A binder for this site on the bacterial recombination protein RecR has to cover a largely nonpolar patch of helices and loops while also accommodating the charged side chains beside it. All structures here were generated by a model, and all effects on binding were predicted from those structures rather than measured.

Target sequence: MASFPPALQALINELSKLPSIGERSATRLAYHLVTSNRELAANLAGAISAAMEKTRLCTQCYFLSEQELCAICSNSSRDQALLCIVEKPVDVLAVERIGEFRGVYHVLHGLWAPLKGLGPDDIRLKELIGRLKIGSFREAIIATASTVEGDATAVYLAKILAEHGVRSTRPAQGMPKGGELEYADEVTLSRAFAGRNVIGF

Starting minibinder, 76 residues: GLAQLLKRIYRAIEPFYNRQLRITLRLERAWKKAEKNGDPRAPRIKRALEKADRKLEILSQILKTIQLMIFDLEQQ

Predicted starting complex, target first:
């Protein structure tokens, strides 16, 4: 009986579907949007729509882009022989926040995780191999998380990189154990990249 | 088959790894706090952390080995 108006309830329900957003938080956000500043609400709706329409994957590195090539891949000032391989697009942002990496990226969009049913065809591995055949990389930094799956994928990738004559390295100790790169502080990531070690064959 | 057996073994070991990871992270935070505050217990906490790190490394190596074996089996 005592419920919110249908449109407000629908907004609450949709916001509740977002990760880390519970019903209480969703209600607070929805109430703010409908009662405070209608310009804010309109701009938010427009931003959601524009992001959904315009966001695509870079055809070279599979980072987020509005163009065929992302801003990083389009930047000729970047070191084209230095590759950083990451699991997710947010990891690109974490490495970029260091301000010291000048190479290009490849985003796997996952890890090889047989126990989760994720095989080589479920990540951008074939596309990486294609880049290795065409490109002239001197080094690939394998910046997957320091988890069992991230480390195992890194060992496997090092084998592939060696087969294509590319030296592979891994960020050094100080990387977050069991954690994601996106939550590591800037100093910790900078030290891990500076002290990176050669791995592989 | 063998890959399914290895997955079952992995799943049986994984909770122990996850528990050891939590213990190690708790000790790392405690040691960093003790060092910052000049706590005279900092060396004892460091030794406990080193012991926890060794256990975690063993469990990590076991799981990594199992996963690499599964990788090899599923590539064929």
């Amino acid at each position: 009986m005592a419920s919110f108006p249908p449109a407000l309830q629908a907004l609450i329900n949709e916001l509740s579907k977002l990760p880390s957003i519970g019903e209480r938080s969703a209600t607070r956000l929805a109430y703010h949007l409908v009662t405070s500043n209608r310009e804010l609400a309109a701009n938010l709706a427009g931003a959601i729509s524009a992001a959904m329409e315009k966001t695509r994957l870079c055809t070279q590195c599979y980072f987020l882009s509005e163009q065929e090539l992302c801003a990083i891949c389009s930047n000729s000032s970047r070191d084209q022989a230095l590759l950083c391989i990451v699991e997710k697009p947010v990891d690109v942002l974490a490495v970029e926040r260091i301000g010291e990496f000048r190479g290009v990226y490849h985003v796997l969009h996952g890890l090889w995780a047989p126990l989760k049913g994720l095989g080589p065809d479920d990540i951008r591995l074939k596309e990486l191999i294609g880049r290795l055949k065409i490109g002239s990389f001197r080094e690939a930094i394998i910046a997957t998380a320091s988890t069992v799956e991230g480390d195992a994928t890194a060992v496997y990738l090092a084998k592939i990189l060696a087969e294509h004559g590319v030296r592979s390295t891994r960020p050094a100790q100080g990387m977050p154990k069991g954690g994601e790169l996106e939550y590591a502080d800037e100093v910790t990531l900078s030290r891990a990249f500076a002290g990176r070690n050669v791995i592989g064959f | 088959g063998l890959a399914q057996l290895l997955k079952r073994i992995y799943r049986a070991i994984e909770p122990f790894y996850n528990r050891q990871l939590r213990i190690t992270l708790r000790l790392e935070r405690a040691w960093k706090k003790a060092e910052k505050n000049g706590d005279p217990r900092a060396p004892r906490i460091k030794r406990a952390l080193e012991k926890a790190d060794r256990k975690l490394e063993i469990l990590s190596q076991i799981l990594k080995t199992i996963q690499l074996m599964i990788f090899d089996l599923e590539q064929q």

At the start, the binder's first helix laid K7, Y10 and R11 against target L115, and Y10 and Y17 against target V148. On its second helix, the stretch from L63 to Q75 covered a target surface that included W112, P114, V148, A152 and Y156, while binder D53 formed a salt bridge with K177 in a target loop.

The first candidate carried L56Y, on the second helix, where the leucine only grazed target K177. It was a better predicted binder and became the template. The tyrosine packed against K177, and the first helix joined in, with binder T24 touching that lysine and E28 forming a salt bridge to it. The broad ring probably supported the lysine's hydrocarbon stem within reach of these partners.

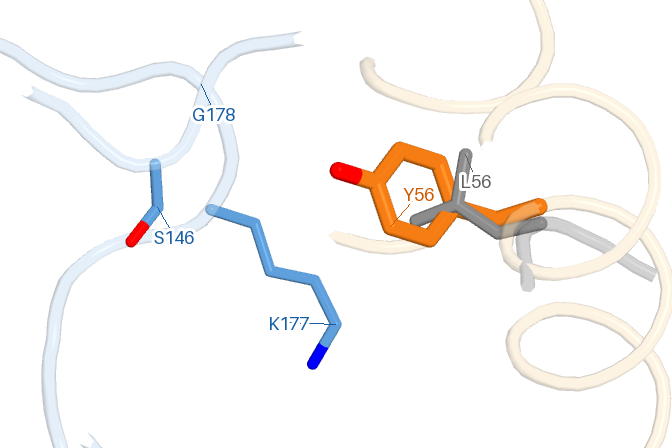
L56Y beside target S146, K177 and G178, with the old side chain in gray, the new one in orange and target residues in blue. These views use one predicted model apiece and draw its polar contacts as dashes; only those that persist from model to model count as bonds in the text.

Y56H exchanged that tyrosine, which lay against target K177, for a smaller, more polar ring. The edit was computed to be unfavorable. Histidine still touched K177, but binder T24 and E28 no longer did, suggesting that it held the lysine less well.

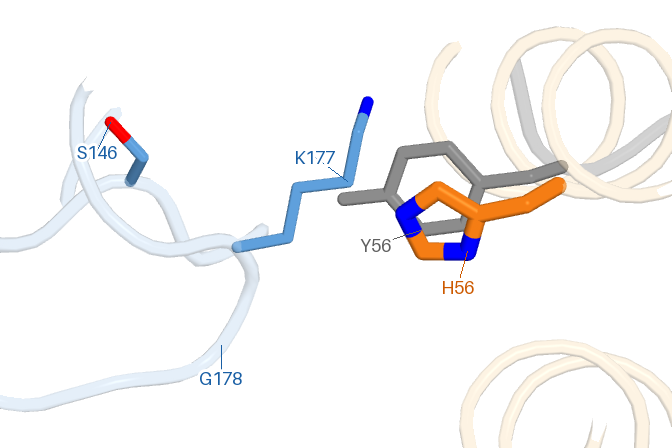
Y56H with target S146, K177 and G178.

E28R reversed the charge of the first-helix glutamate that paired with target K177. This candidate was inferior to the template by the score. Arginine put a positive charge near the lysine, so repulsion was the likely cause. Binder E57 picked up a salt bridge to K177, but the T24 contact was lost, as was a hydrogen bond from binder Q75 to target Y156.

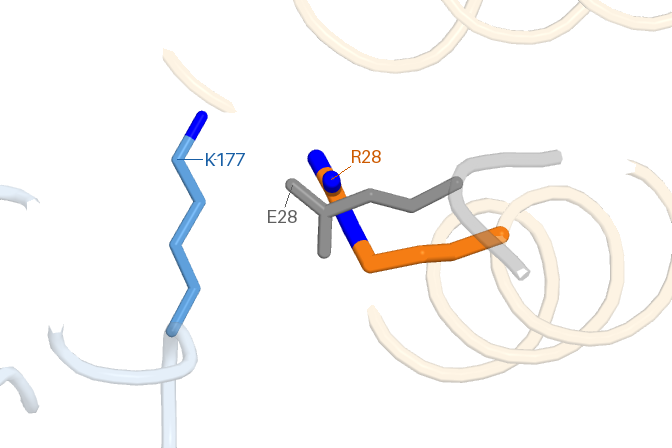
E28R next to target K177.

On the second helix, F71I replaced a phenylalanine that rested on target W112, P114 and A152 in the template. The edit was predicted to be helpful and was carried forward with Y56. Isoleucine kept W112 and P114 and met Y156 in place of A152. A compact aliphatic group may have fitted among the target's rings more easily than another ring did.

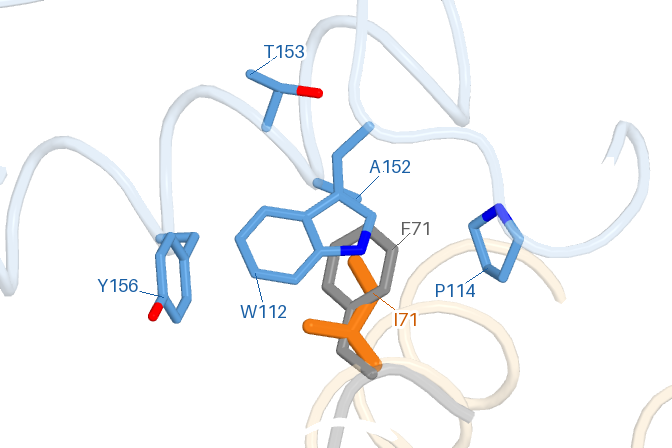
F71I among target W112, P114, A152 and Y156.

L63I swapped the second-helix leucine that touched target V148 for its isomer. The result was a far poorer predicted binder. Isoleucine also touched V148, so the contacts did not explain the loss. Branching closer to the backbone may have disturbed the local fit.

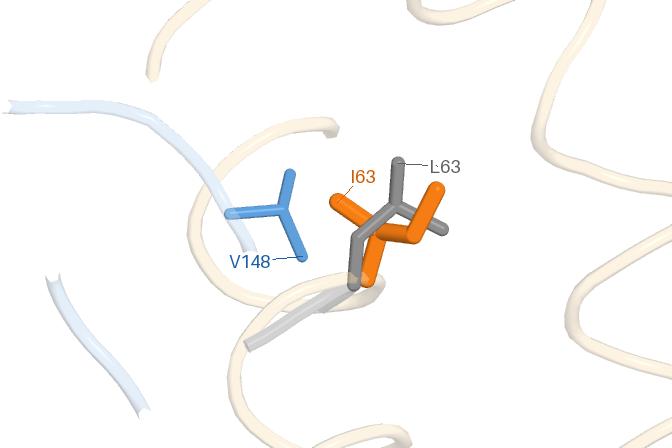
L63I beside target V148.

Y56I put a branched aliphatic side chain where the tyrosine ring met target K177. By the score, it was inferior to the template. Isoleucine made no lasting contact with the target, and binder T24 also let go of K177. Together with leucine and histidine, it suggested that the position benefited from the reach and breadth of tyrosine.

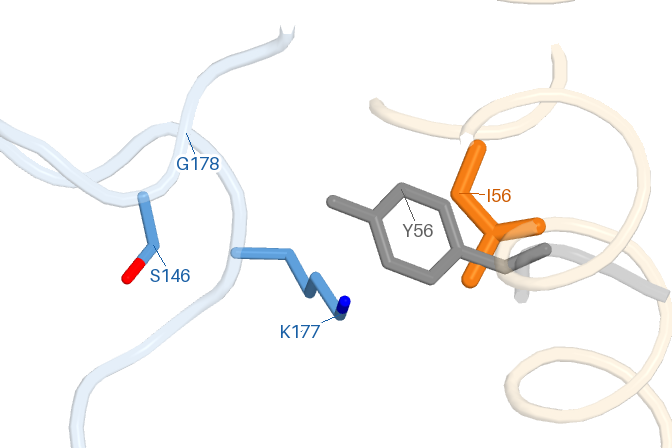
Y56I with target S146, K177 and G178.

In the first helix, Y17I replaced a tyrosine that lay against target V148. This was computed to be strongly unfavorable. Isoleucine scarcely reached V148, and the lost cover over that valine was the likely cost. Elsewhere, binder E57 paired with target K177 and binder K64 touched target A152, while T24 lost its hold on K177.

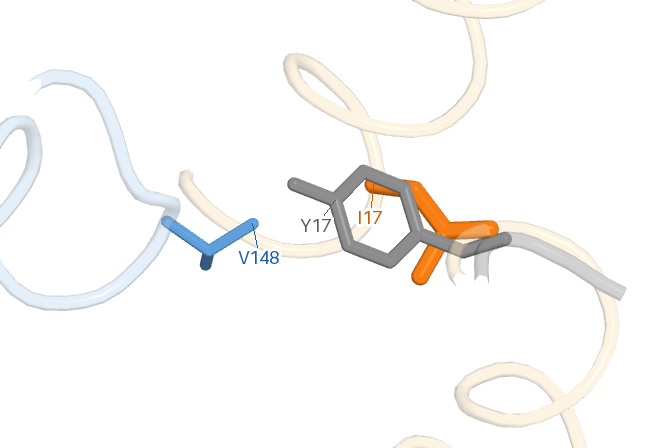
Y17I near target V148.

K64S shortened a second-helix lysine that packed against target V148 and D151 and formed a salt bridge with the latter. The candidate was a poorer predicted binder. Serine only brushed V148, D151 and A152. Both the packing and the charge pair were gone, and this edit alone could not separate their contributions.

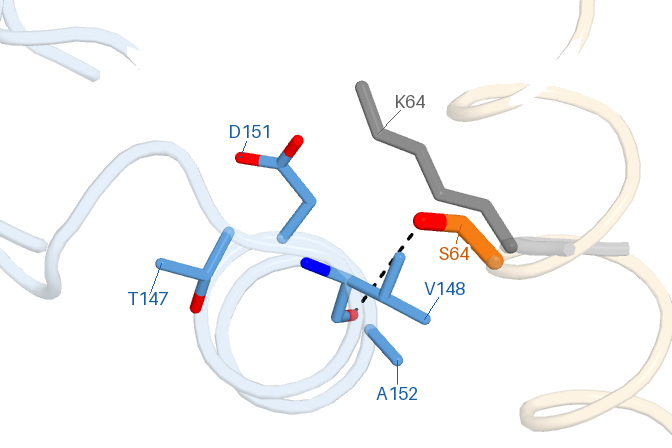
K64S with target T147, V148, D151 and A152.

L63W introduced a bulky indole in place of the leucine on target V148. It was predicted to be very harmful. The tryptophan could not be placed reliably in the model, leaving no contacts to interpret. It may simply have been too large for the space.

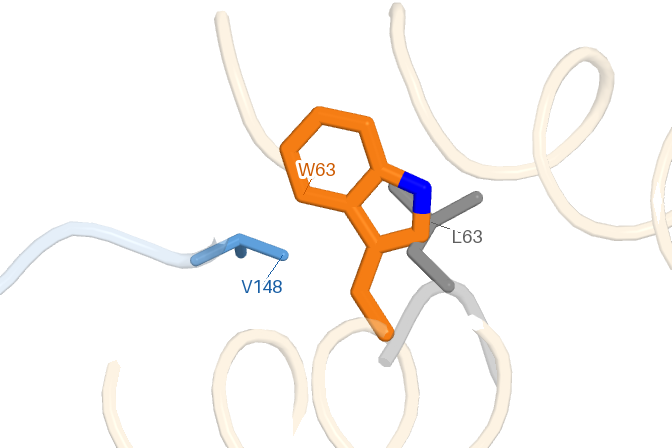
L63W beside target V148.

Q67N removed a methylene from a second-helix glutamine that hydrogen-bonded to the backbone of target W112 and touched P114, V148, E149 and A152. The computed effect was unfavorable. Asparagine retained P114, V148 and A152 but lost E149 and the hydrogen bond, probably because its amide fell short of the backbone.

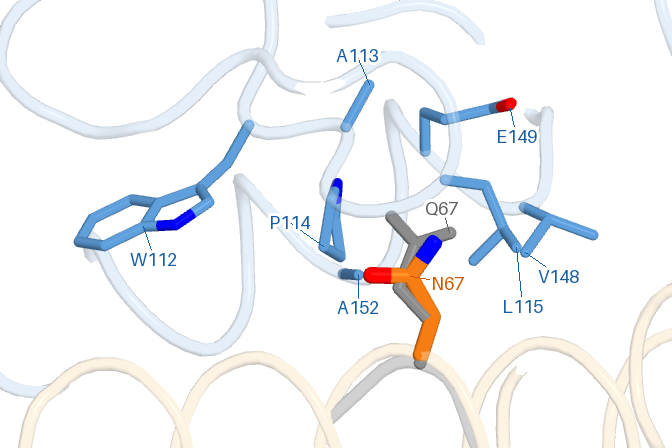
Q67N amid target W112, P114, V148, E149 and A152.

Y17Q placed a flexible polar side chain where the tyrosine covered target V148. This candidate was far inferior by the score. Glutamine made only glancing contact with the valine, although binder E57 gained a salt bridge to target K177. With nonpolar and polar replacements faring alike, the large ring seemed to be what mattered.

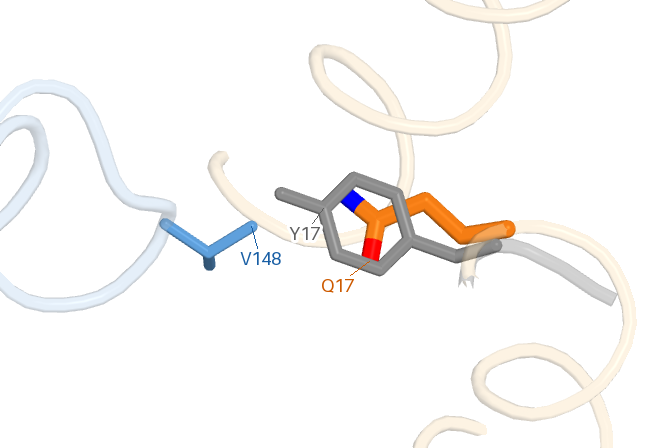
Y17Q near target V148.

L63V trimmed the leucine against target V148 by one carbon. The edit was computed to be highly unfavorable. Valine still touched V148, and binder D72 gained a salt bridge with target K159, so the contacts again offered no explanation. Alongside isoleucine and tryptophan, the result pointed to a need for leucine's particular shape.

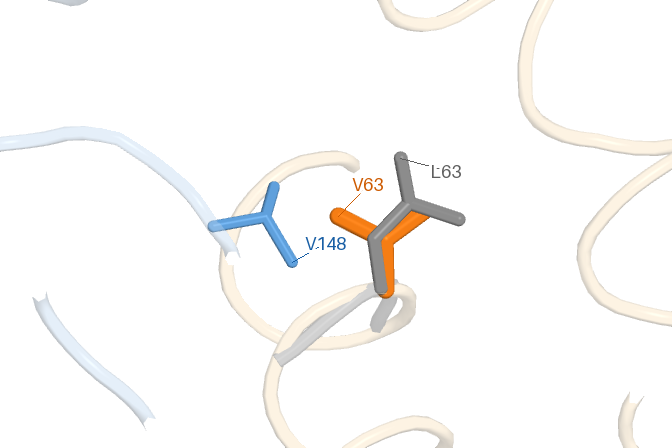
L63V beside target V148.

K64V substituted a small nonpolar side chain for the lysine that touched target V148 and paired with D151. It gave a better predicted binder, and V64 joined Y56 and I71 in the template. Valine gave up the salt bridge but packed against V148, D151 and A152. Since serine had also lost the charge and hardly touched these residues, close packing appeared to count for more here than the ion pair.

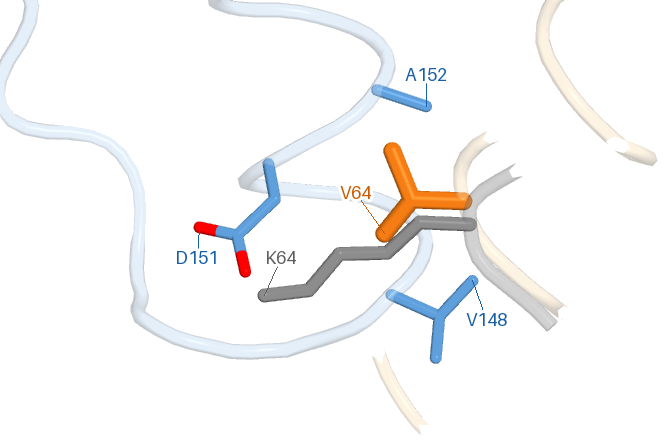
K64V with target V148, D151 and A152.

L21Y enlarged a first-helix leucine that rested against target K177. The edit was predicted to be harmful. Tyrosine kept that contact and added a hydrogen bond to the K177 backbone, while the lysine lost its salt bridge with binder E28 and gained one with E57. Rearranging the lysine's partners may have cost more than the new bond returned.

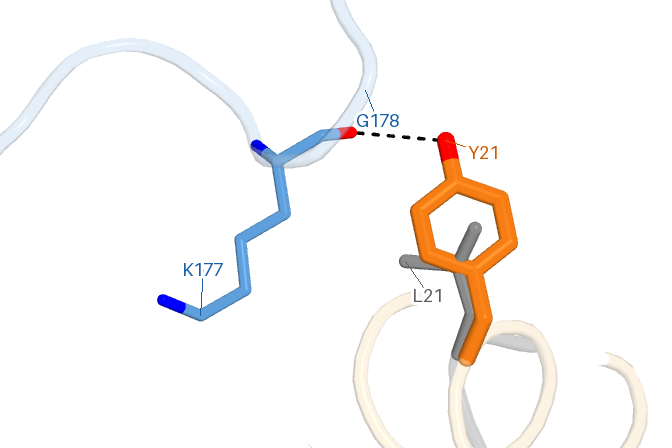
L21Y beside target K177 and G178.

D53E lengthened the second-helix aspartate that formed a salt bridge with target K177. It was predicted to be harmless, scoring about level with the template, which was kept. Glutamate preserved the salt bridge and added packing against the lysine, suggesting that either length could deliver the charge.

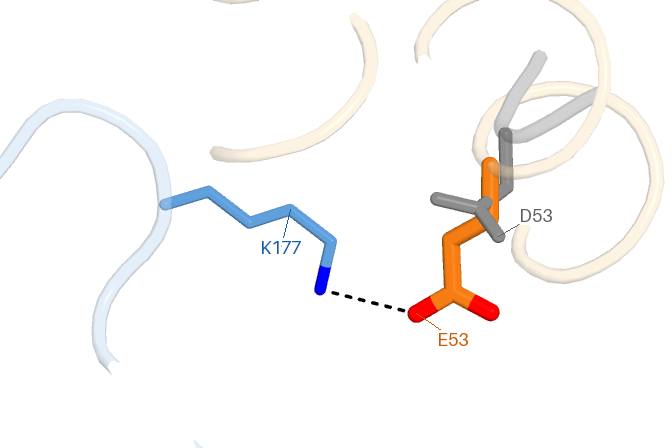
D53E next to target K177.

The best design overall combined L56Y, K64V and F71I. It was a far better predicted binder than the start, and its interface was modelled with confidence.

Final sequence: GLAQLLKRIYRAIEPFYNRQLRITLRLERAWKKAEKNGDPRAPRIKRALEKADRKYEILSQILVTIQLMIIDLEQQ

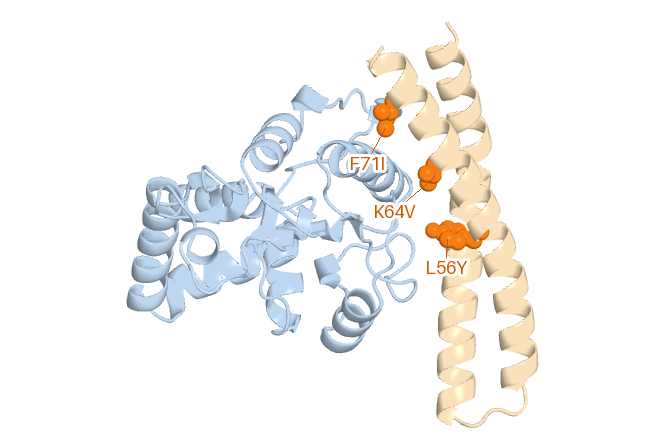
The whole final complex, with the target in pale blue, the binder in pale orange and the side chains that differ from the start as orange spheres.

Taken together, the predictions favored a binder that fitted closely around target V148, with tyrosine at binder position 17 and leucine at 63. Every replacement tried at these positions carried a large computed penalty, even the isomer of leucine. Nearby, they favored compact nonpolar side chains, valine at 64 against target V148, D151 and A152 and isoleucine at 71 against target W112, P114 and Y156. Position 67 did better with glutamine, whose amide could reach the backbone of target W112.

Around target K177, the predictions favored a broad tyrosine ring at binder position 56, leucine at 21 and an acid at 28, with aspartate and glutamate serving about equally at 53. They argued against a positive charge facing that lysine, against tyrosine at 21 despite its added hydrogen bond, and against side chains at 17, 56, 64 or 67 too small to maintain the packing or hydrogen bonding there.